# Mutating a minibinder against a DUF6841 protein

The target is a DUF6841 domain-containing protein from Paracoccaceae.

Target sequence, possibly a single domain: MAREIETFIEGYRKSLGEGDIESVVAAYRLPLPVIRPDRTVMVTEARVLHAEITKIIDTYRWAGMRTIAIGGLRIDGFDPGMHMVSLTWRPLNEIGEEVAAVDVTYAVRRTMGGARIAAVVAHNEERRRDPLISAWYHQLTSQVAEARRGKT

Starting binder: SKKDEKEQKRLIKKINKLMDELQDVIEELADPDSDITPDEATDKTLKLLKQMQEIMFKLNMDAVEKAMKKISDLVQKFIKVLEEVLKNQ

This is the structural model for those sequences.
């Protein structure tokens, strides 16, 4: 069964993995509440959203992300035009190891132009901090060691 | 909490000081009049990175992301200078 929300999420995953910032930004509806464990931010401008998405992608690429997988996908429909989507983003490095898992829940609303993310809940964020820092540290120190050796 | 915010500010100042020290290593390595060797500069850089990593485990995520950007940029500058020095030996 081809479901619109699953197709939307797979398209979003592909855009994230390719670093296609414009397609990622286009998946959102503004104004966008972003709820984190320590604060809520209302994103009202596309430029701000673009900057936040860029920062997230850059952060994970610095930590070694090359591709991204989905784990634990759950879709709960409330009515025909609104779903809650929970998943774990699994950034993977060059050898397929998970960098740092990201737990998120989206409110997804159907619009005339298709499904759009209308709210974001970022949860379990403290669990991703240490793995992310460790992966990033490994990437940097490996690059320094390679440069010191004069490696081709 | 206000206690947590004060600790975060203290840690941010500490990591900024370490970033300044890394910038100093970069400038010293780039200086043709300096006697620092590529091995010494690399060792100092790796020690500073370890110290910064230890502080980052205590930072909130927003501060971690900001530090990752700044430190990554500094390391790329270091690598560029290191490669130039090694090429000219």
């Amino acid at each position: 069964m081809a479901r619109e929300i699953e197709t939307f999420i797979e398209g979003y995953r592909k855009s994230l993995g390719e670093g296609d910032i414009e397609s990622v930004v286009a998946a959102y509806r503004l104004p966008l509440p972003v709820i984190r464990p320590d604060r809520t931010v209302m994103v009202t401008e596309a430029r701000v959203l673009h900057a936040e998405i860029t920062k997230i992608i850059d952060t994970y690429r610095w930590a070694g992300m090359r591709t991204i997988a989905i784990g634990g996908l759950r879709i709960d429909g409330f009515d025909p035009g609104m779903h809650m989507v929970s998943l774990t983003w699994r950034p993977l490095n060059e050898i397929g190891e998970e960098v740092a898992a990201v737990d998120v829940t989206y409110a997804v609303r159907r619009t005339m132009g298709g499904a759009r993310i209308a709210a974001v809940v970022a949860h379990n964020e403290e669990r991703r901090r240490d793995p992310l820092i460790s992966a990033w540290y490994h990437q940097l120190t490996s690059q320094v060691a390679e440069a010191r050796r004069g490696k081709t | 909490s206000k206690k947590d915010e004060k600790e975060q500010k203290r840690l941010i100042k500490k990591i900024n000081k370490l970033m300044d020290e890394l910038q100093d290593v970069i400038e010293e390595l780039a200086d043709p009049d300096s006697d620092i060797t590529p091995d010494e500069a690399t060792d100092k850089t790796l020690k500073l990175l370890k110290q910064m990593q230890e502080i980052m485990f205590k930072l909130n995520m927003d501060a971690v992301e900001k530090a990752m950007k700044k430190i990554s940029d500094l390391v790329q500058k270091f690598i560029k200078v290191l490669e130039e020095v090694l090429k000219n030996q």

Every structure and binding outcome here is a computed prediction, not a laboratory measurement.

Variant 1. What does Q53→Y + I71→N + L86→V do to the starting binder? Prediction: it binds far more weakly. The original residues rest against target Y137, W136 and R148, respectively. The variant cannot be placed reliably on the target, so there are no new contacts to explain the loss.

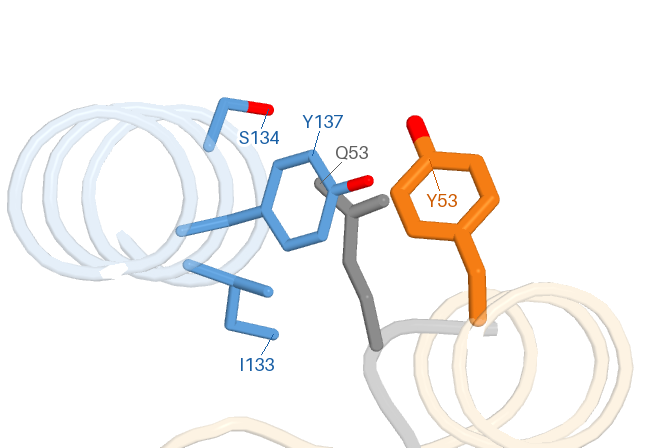
Q53→Y overlaid on the starting pose near target I133, S134 and Y137, with the old side chain gray, the new one orange and target residues blue. Throughout, dashed lines are the polar contacts of just the one model drawn; the text goes by what most predictions agree on, which may be fewer bonds.

Variant 2. How does K58→R + Q76→I + F78→Q fare? Prediction: it ranks worse than the start. Isoleucine cannot make the side-chain hydrogen bond from binder Q76 to target Q143, and lies against target W62 instead. Binder position 78 loses a faint touch on target V144, while binder L82 leaves target A147 and R148. This stretch of helix 3 may be loosening.

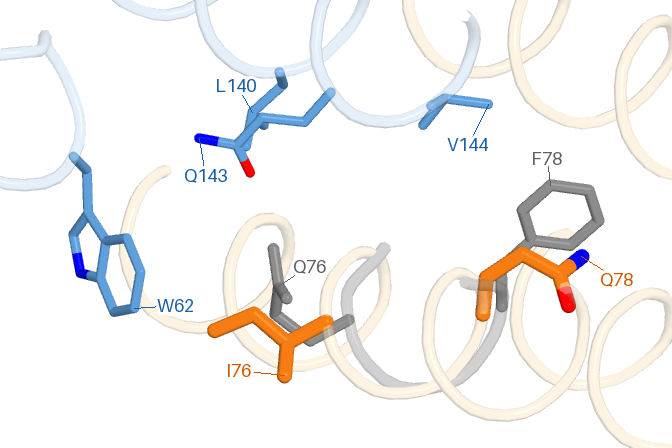
Q76→I + F78→Q beside target W62, L140, Q143 and V144.

Variant 3. What about Q53→I + L59→E + M68→L + I71→F? Prediction: binding is much weaker. Binder M68 originally sits among target T59, W62, L132 and W136, and binder I71 also meets that last tryptophan. No dependable bound structure emerges for the variant, leaving the cause open.

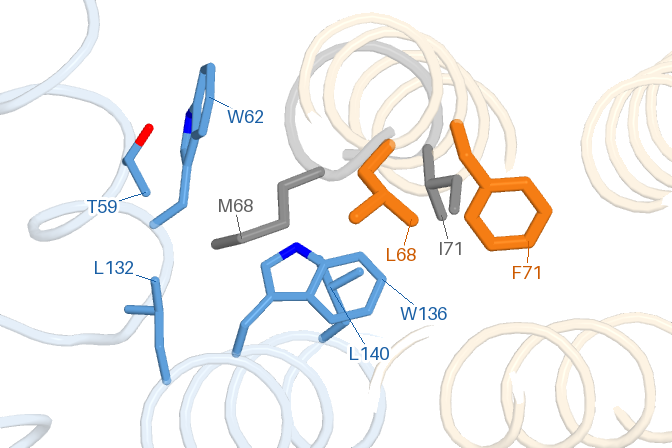
M68→L + I71→F overlaid on the starting pose, with target T59, W62, L132 and W136.

Variant 4. Does L46→F + M68→A + I71→T + E83→K change binding? Prediction: it weakens binding, and the start remains the incumbent. The small binder A68 keeps target W136 but no longer reaches target T59, W62 or L132. Binder F46 adds target A145 and binder K83 settles against target A147, apparently too little to compensate.

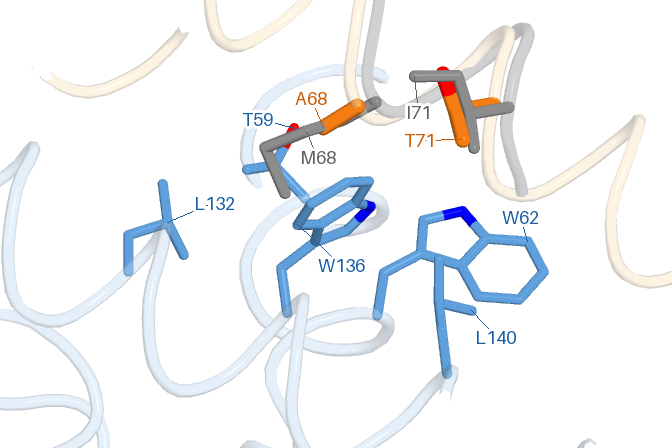
M68→A + I71→T among target T59, W62, L132 and W136.

Variant 5. What follows from K50→E + E65→Y + K66→D + S72→T? Prediction: it binds more tightly, and all four mutations carry forward into the new incumbent. Binder position 65 trades salt bridges with target K55 and R128 for packing against target K55, T59 and W62, plus a hydrogen bond to target D58. A ring tipped with a hydroxyl plausibly suits this partly polar patch, though its effect is not isolated. Binder E50 still meets target Y137, binder T72 keeps the hydrogen bond to target W136, and binder D66 has no stable partner.

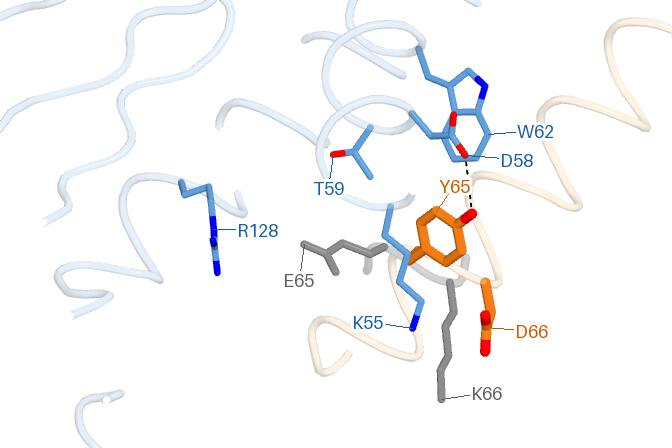
E65→Y + K66→D with target K55, D58, T59, W62 and R128.

Variant 6. Where does L49→F + E50→L + L59→H + K69→P rank? Prediction: far worse than the incumbent. Binder F49 extends its reach to target W136 and T141, but binder Y65 loses target D58 and W62. Proline lacks the backbone hydrogen that a helix relies on, so binder P69 may distort helix 3.

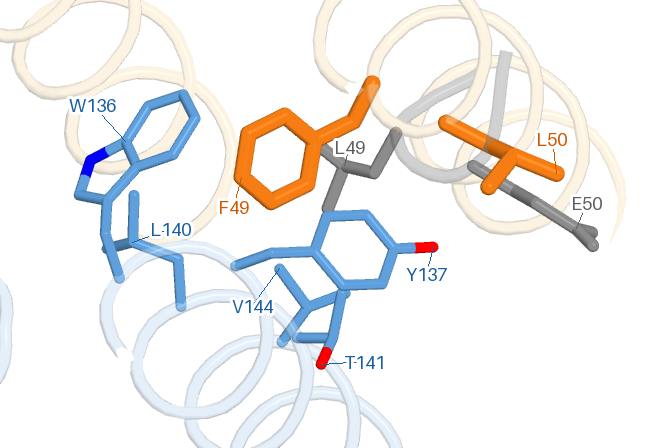
L49→F + E50→L near target W136, Y137, L140 and T141.

Variant 7. What happens with M56→Y + M68→F + Q76→L? Prediction: the variant binds much worse. The two rings keep most of the methionines' partners, yet binder Y65 again parts from target D58 and W62, and binder L76 cannot hydrogen-bond to target Q143. A rigid ring at position 68 may crowd its neighbors where flexible methionine can adapt.

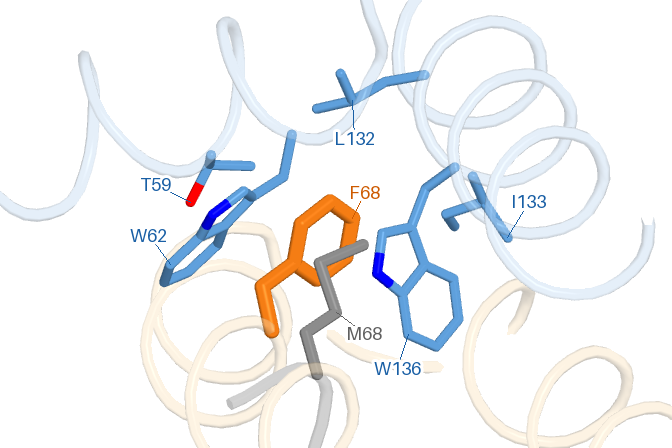
M68→F amid target T59, W62, L132, I133 and W136.

Variant 8. How does E50→L + Q53→I + F57→L + Y65→E compare? Prediction: it binds more weakly. Returning binder position 65 to glutamate restores the salt bridge with target R128 but gives up target D58 and W62. That fits a preference for tyrosine, although binder L49 also loses target Y137 and L140.

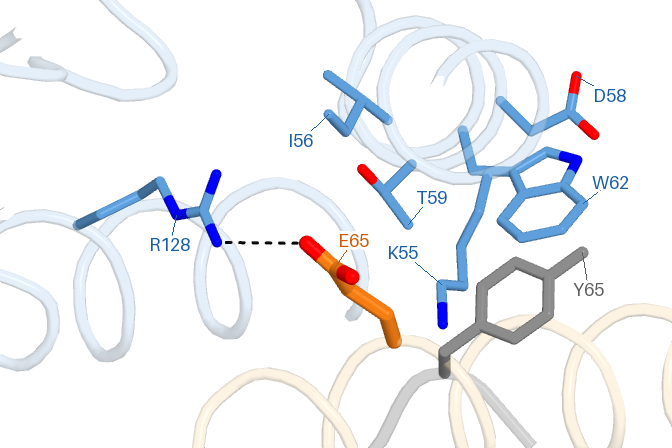
Y65→E with target K55, D58, T59, W62 and R128.

Variant 9. What is the effect of Q53→K + M56→I + F57→L + K58→G? Prediction: binding is about the same, and the incumbent stays. Binder I56 still covers target I133 and W136. Binder L57 keeps target D130 and I133, along with a backbone hydrogen bond to target R129. These positions seem to accept other hydrophobic side chains that preserve the contacts.

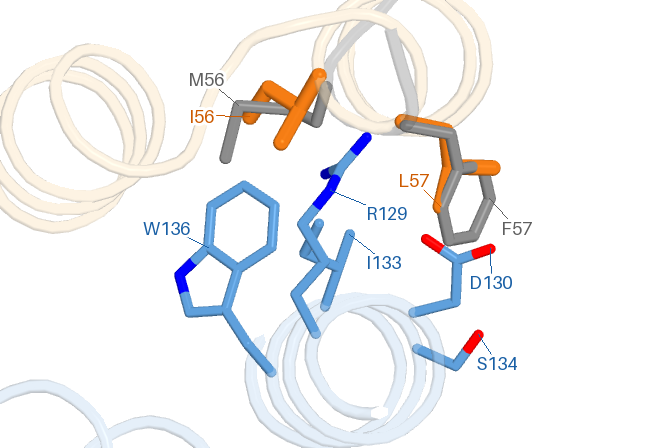
M56→I + F57→L beside target R129, D130, I133 and W136.

Variant 10. And T42→W + L46→W + M68→Y + L86→D? Prediction: this combination greatly weakens binding. Binder W42 and Y68 form hydrogen bonds to the target backbone, and binder D86 pairs with target R148. Meanwhile, binder P38 loses target R148, and binder L49 loses target Y137 and L140. The bulky rings may push helix 2 out of position.

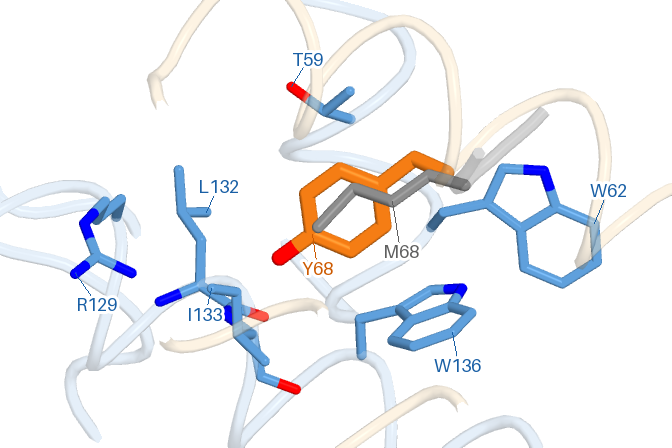
M68→Y among target T59, W62, L132, I133 and W136.

Variant 11. What comes of Q53→M + K58→R + K69→P + V75→I? Prediction: it ranks far worse. Binder M53 and I75 retain target Y137 and L140, respectively, but binder positions 65, 68 and 69 all lose target W62. As in variant 6, a proline within helix 3 is a reasonable suspect.

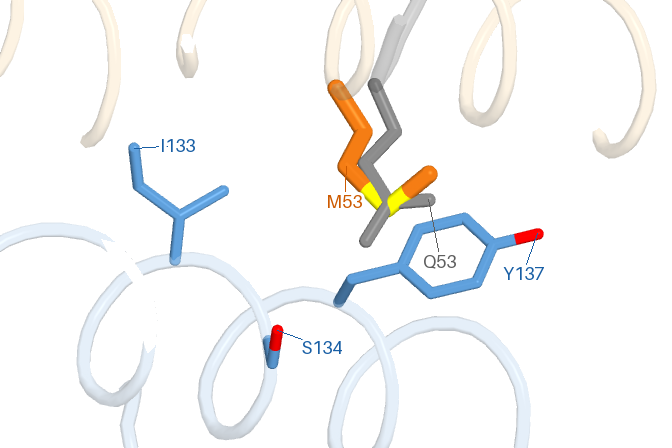
Q53→M near target I133, S134 and Y137.

Variant 12. How does binding respond to Q53→L + M68→F + I71→F + L82→W? Prediction: it becomes much weaker. The new aromatic residues reach the same partners as their predecessors, while binder M56 loses target I133 and binder Y65 loses its hydrogen bond to target D58. The added bulk may disturb the fit, despite a new salt bridge from binder D43 to target R148.

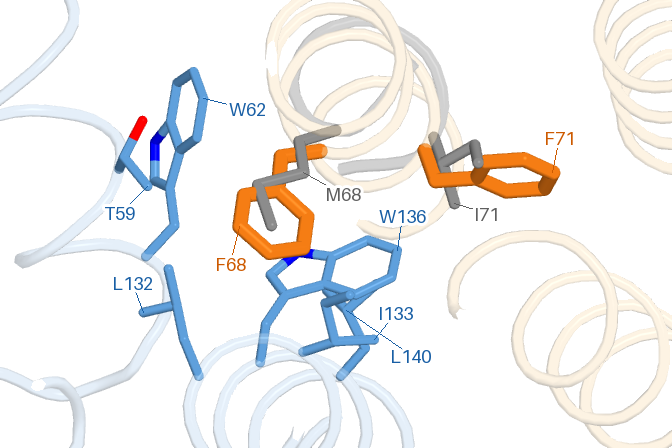
M68→F + I71→F with target W62, L132, I133 and W136.

Variant 13. What does Q53→R + M68→A + K69→Y do? Prediction: it strengthens binding, and all three mutations enter the new incumbent. Binder R53 stays on target Y137. Binder A68 touches only target T59 and W136, while binder Y69 spreads beyond target W62 to K55 and D58. Binder Y65 now lies against target I56, T59, Y60 and L132, with a hydrogen bond to that tyrosine, and binder D62 and D66 form salt bridges with target R36 and K55, respectively. Alanine also appears in the weaker-ranked variant 4, so any benefit may depend on context, perhaps by making room for the binder's two tyrosines.

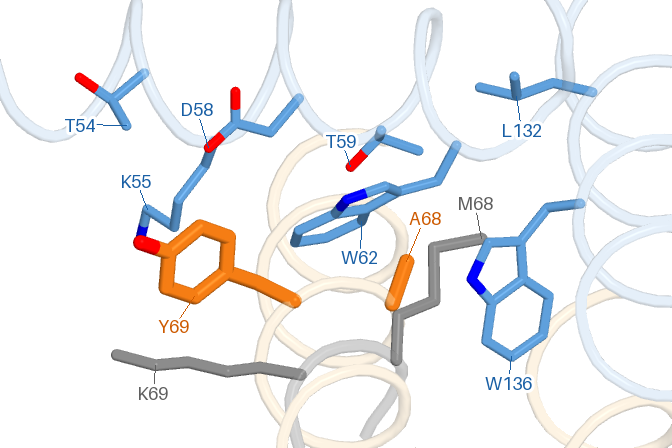
M68→A + K69→Y beside target K55, D58, T59, W62 and W136.

Variant 14. Where does R53→K + N60→L + Y69→R + L86→H land? Prediction: it binds far worse than the incumbent. Binder R69 gains a salt bridge with target D58 and keeps target W62, but lets go of target K55. Binder Y65 also loses target Y60. Charge pairing may be a poor substitute for the ring's broad surface here.

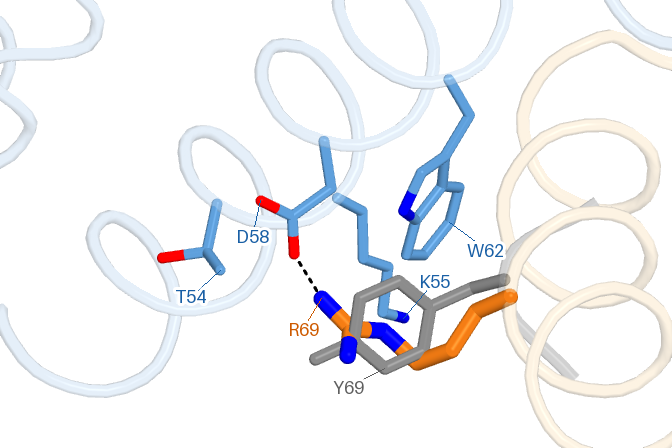
Y69→R with target T54, K55, D58 and W62.

Variant 15. What about N60→E + V64→Y + D66→Q + A68→W? Prediction: binding weakens. Binder W68 reaches additional target residues, D58 and W62, but binder Y65 slips off target I56. The salt bridges from binder position 66 to target K55 and from binder D62 to target R36 both disappear. Crowding and lost charge pairs could each contribute.

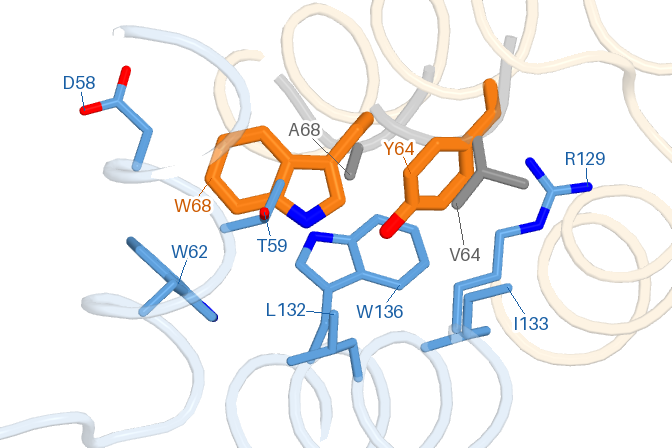
V64→Y + A68→W among target D58, W62, R129, I133 and W136.

Variant 16. How does P38→L + Y65→A + Q76→T perform? Prediction: it binds much more weakly. Binder L38 keeps target R148, but binder A65 only grazes the patch that tyrosine filled and offers no hydrogen bond to target Y60. Binder T76 loses target Q143. Both shortened side chains are plausible causes.

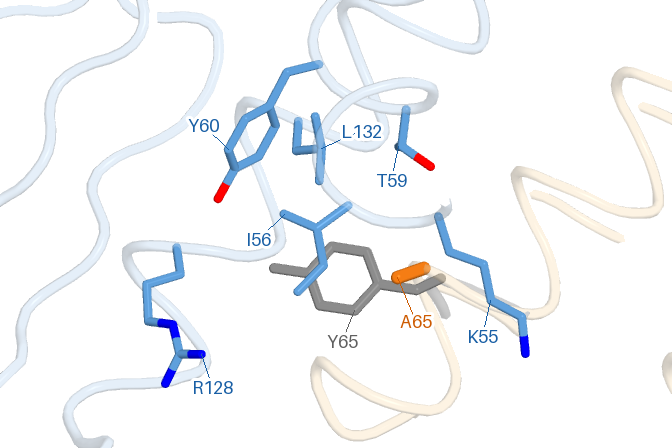
Y65→A near target I56, T59, Y60 and L132.

Variant 17. What results from L46→W + R53→I + M56→Y + L86→Q? Prediction: it ranks much worse. Binder W46 and Y56 add volume without finding new partners. Binder positions 38 and 86 both lose target R148, and binder Y65 no longer nestles against target Y60, suggesting a poorer fit at both ends of the interface.

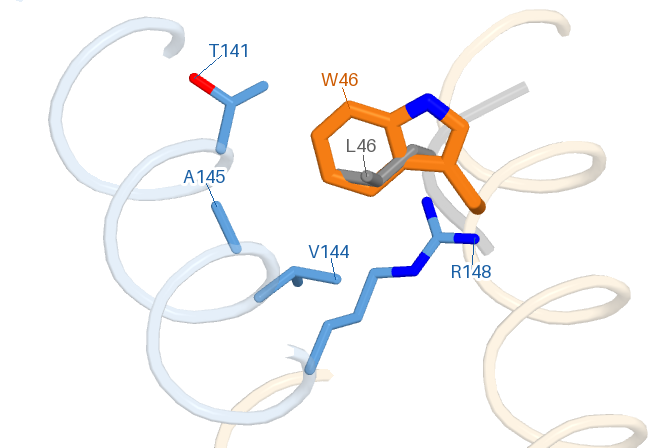
L46→W beside target T141, V144, A145 and R148.

Variant 18. Does K47→D + A68→F + I79→V alter binding? Prediction: it weakens binding sharply. Binder F68 takes up target L132 and I133, while binder Y65 loses target L132 and Y60, as though the rings compete for space. Binder V79 falls short of target Q143, and binder position 47 has no lasting contact before or after.

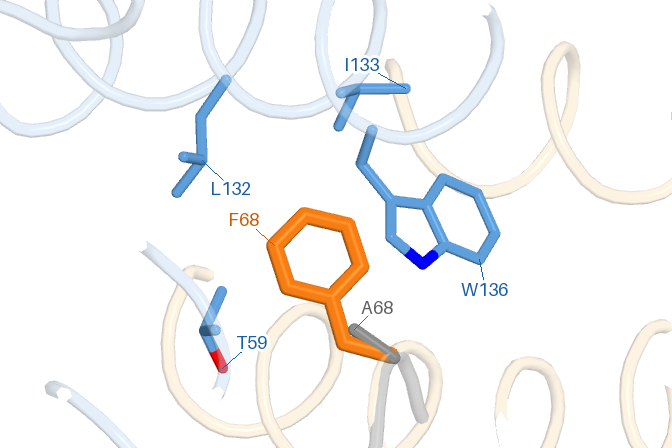
A68→F with target T59, L132, I133 and W136.

The best design overall is variant 13, which carries K50→E + Q53→R + E65→Y + K66→D + M68→A + K69→Y + S72→T. It is predicted to bind far better than the start, and its interface is modeled with confidence.

Final binder: SKKDEKEQKRLIKKINKLMDELQDVIEELADPDSDITPDEATDKTLKLLEQMREIMFKLNMDAVYDAAYKITDLVQKFIKVLEEVLKNQ

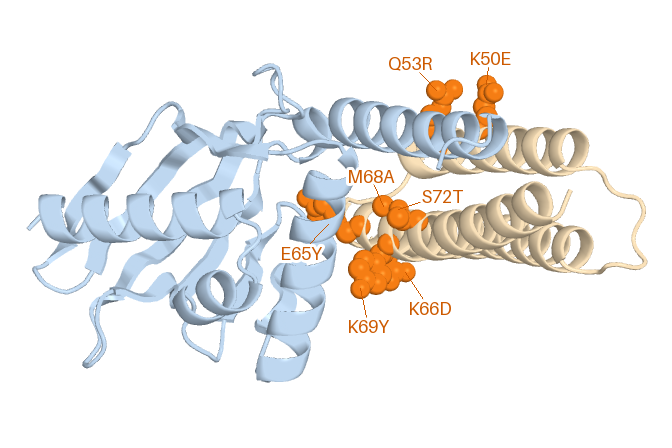
The whole final complex, with the target pale blue, the binder pale orange and side chains that differ from the start as orange spheres.

So what does this target want? Because mutations always come in groups, individual preferences are inferences. The predictions favor tyrosines at binder positions 65 and 69, covering the partly polar target surface from K55 to W62, with a small alanine beside them at 68. Nearby, acidic side chains at binder 62 and 66 complement target R36, R39 and K55.

Along the target helix from I133 to R148, the predictions favor keeping hydrophobic residues at binder 46, 56, 57, 64, 71, 75, 79, 82 and 86, with some freedom at 56 and 57. Polar links complete this face: binder T72 to target W136, binder Q76 to target Q143, and binder D39 to target R148.

They disfavor combinations that put proline at binder 69, place an aromatic ring at 46 or 68, remove either interface tyrosine, or replace binder I71, Q76 or L86. A side chain that gains contacts often comes with losses for its neighbors, so judge each mutation by the whole modeled interface.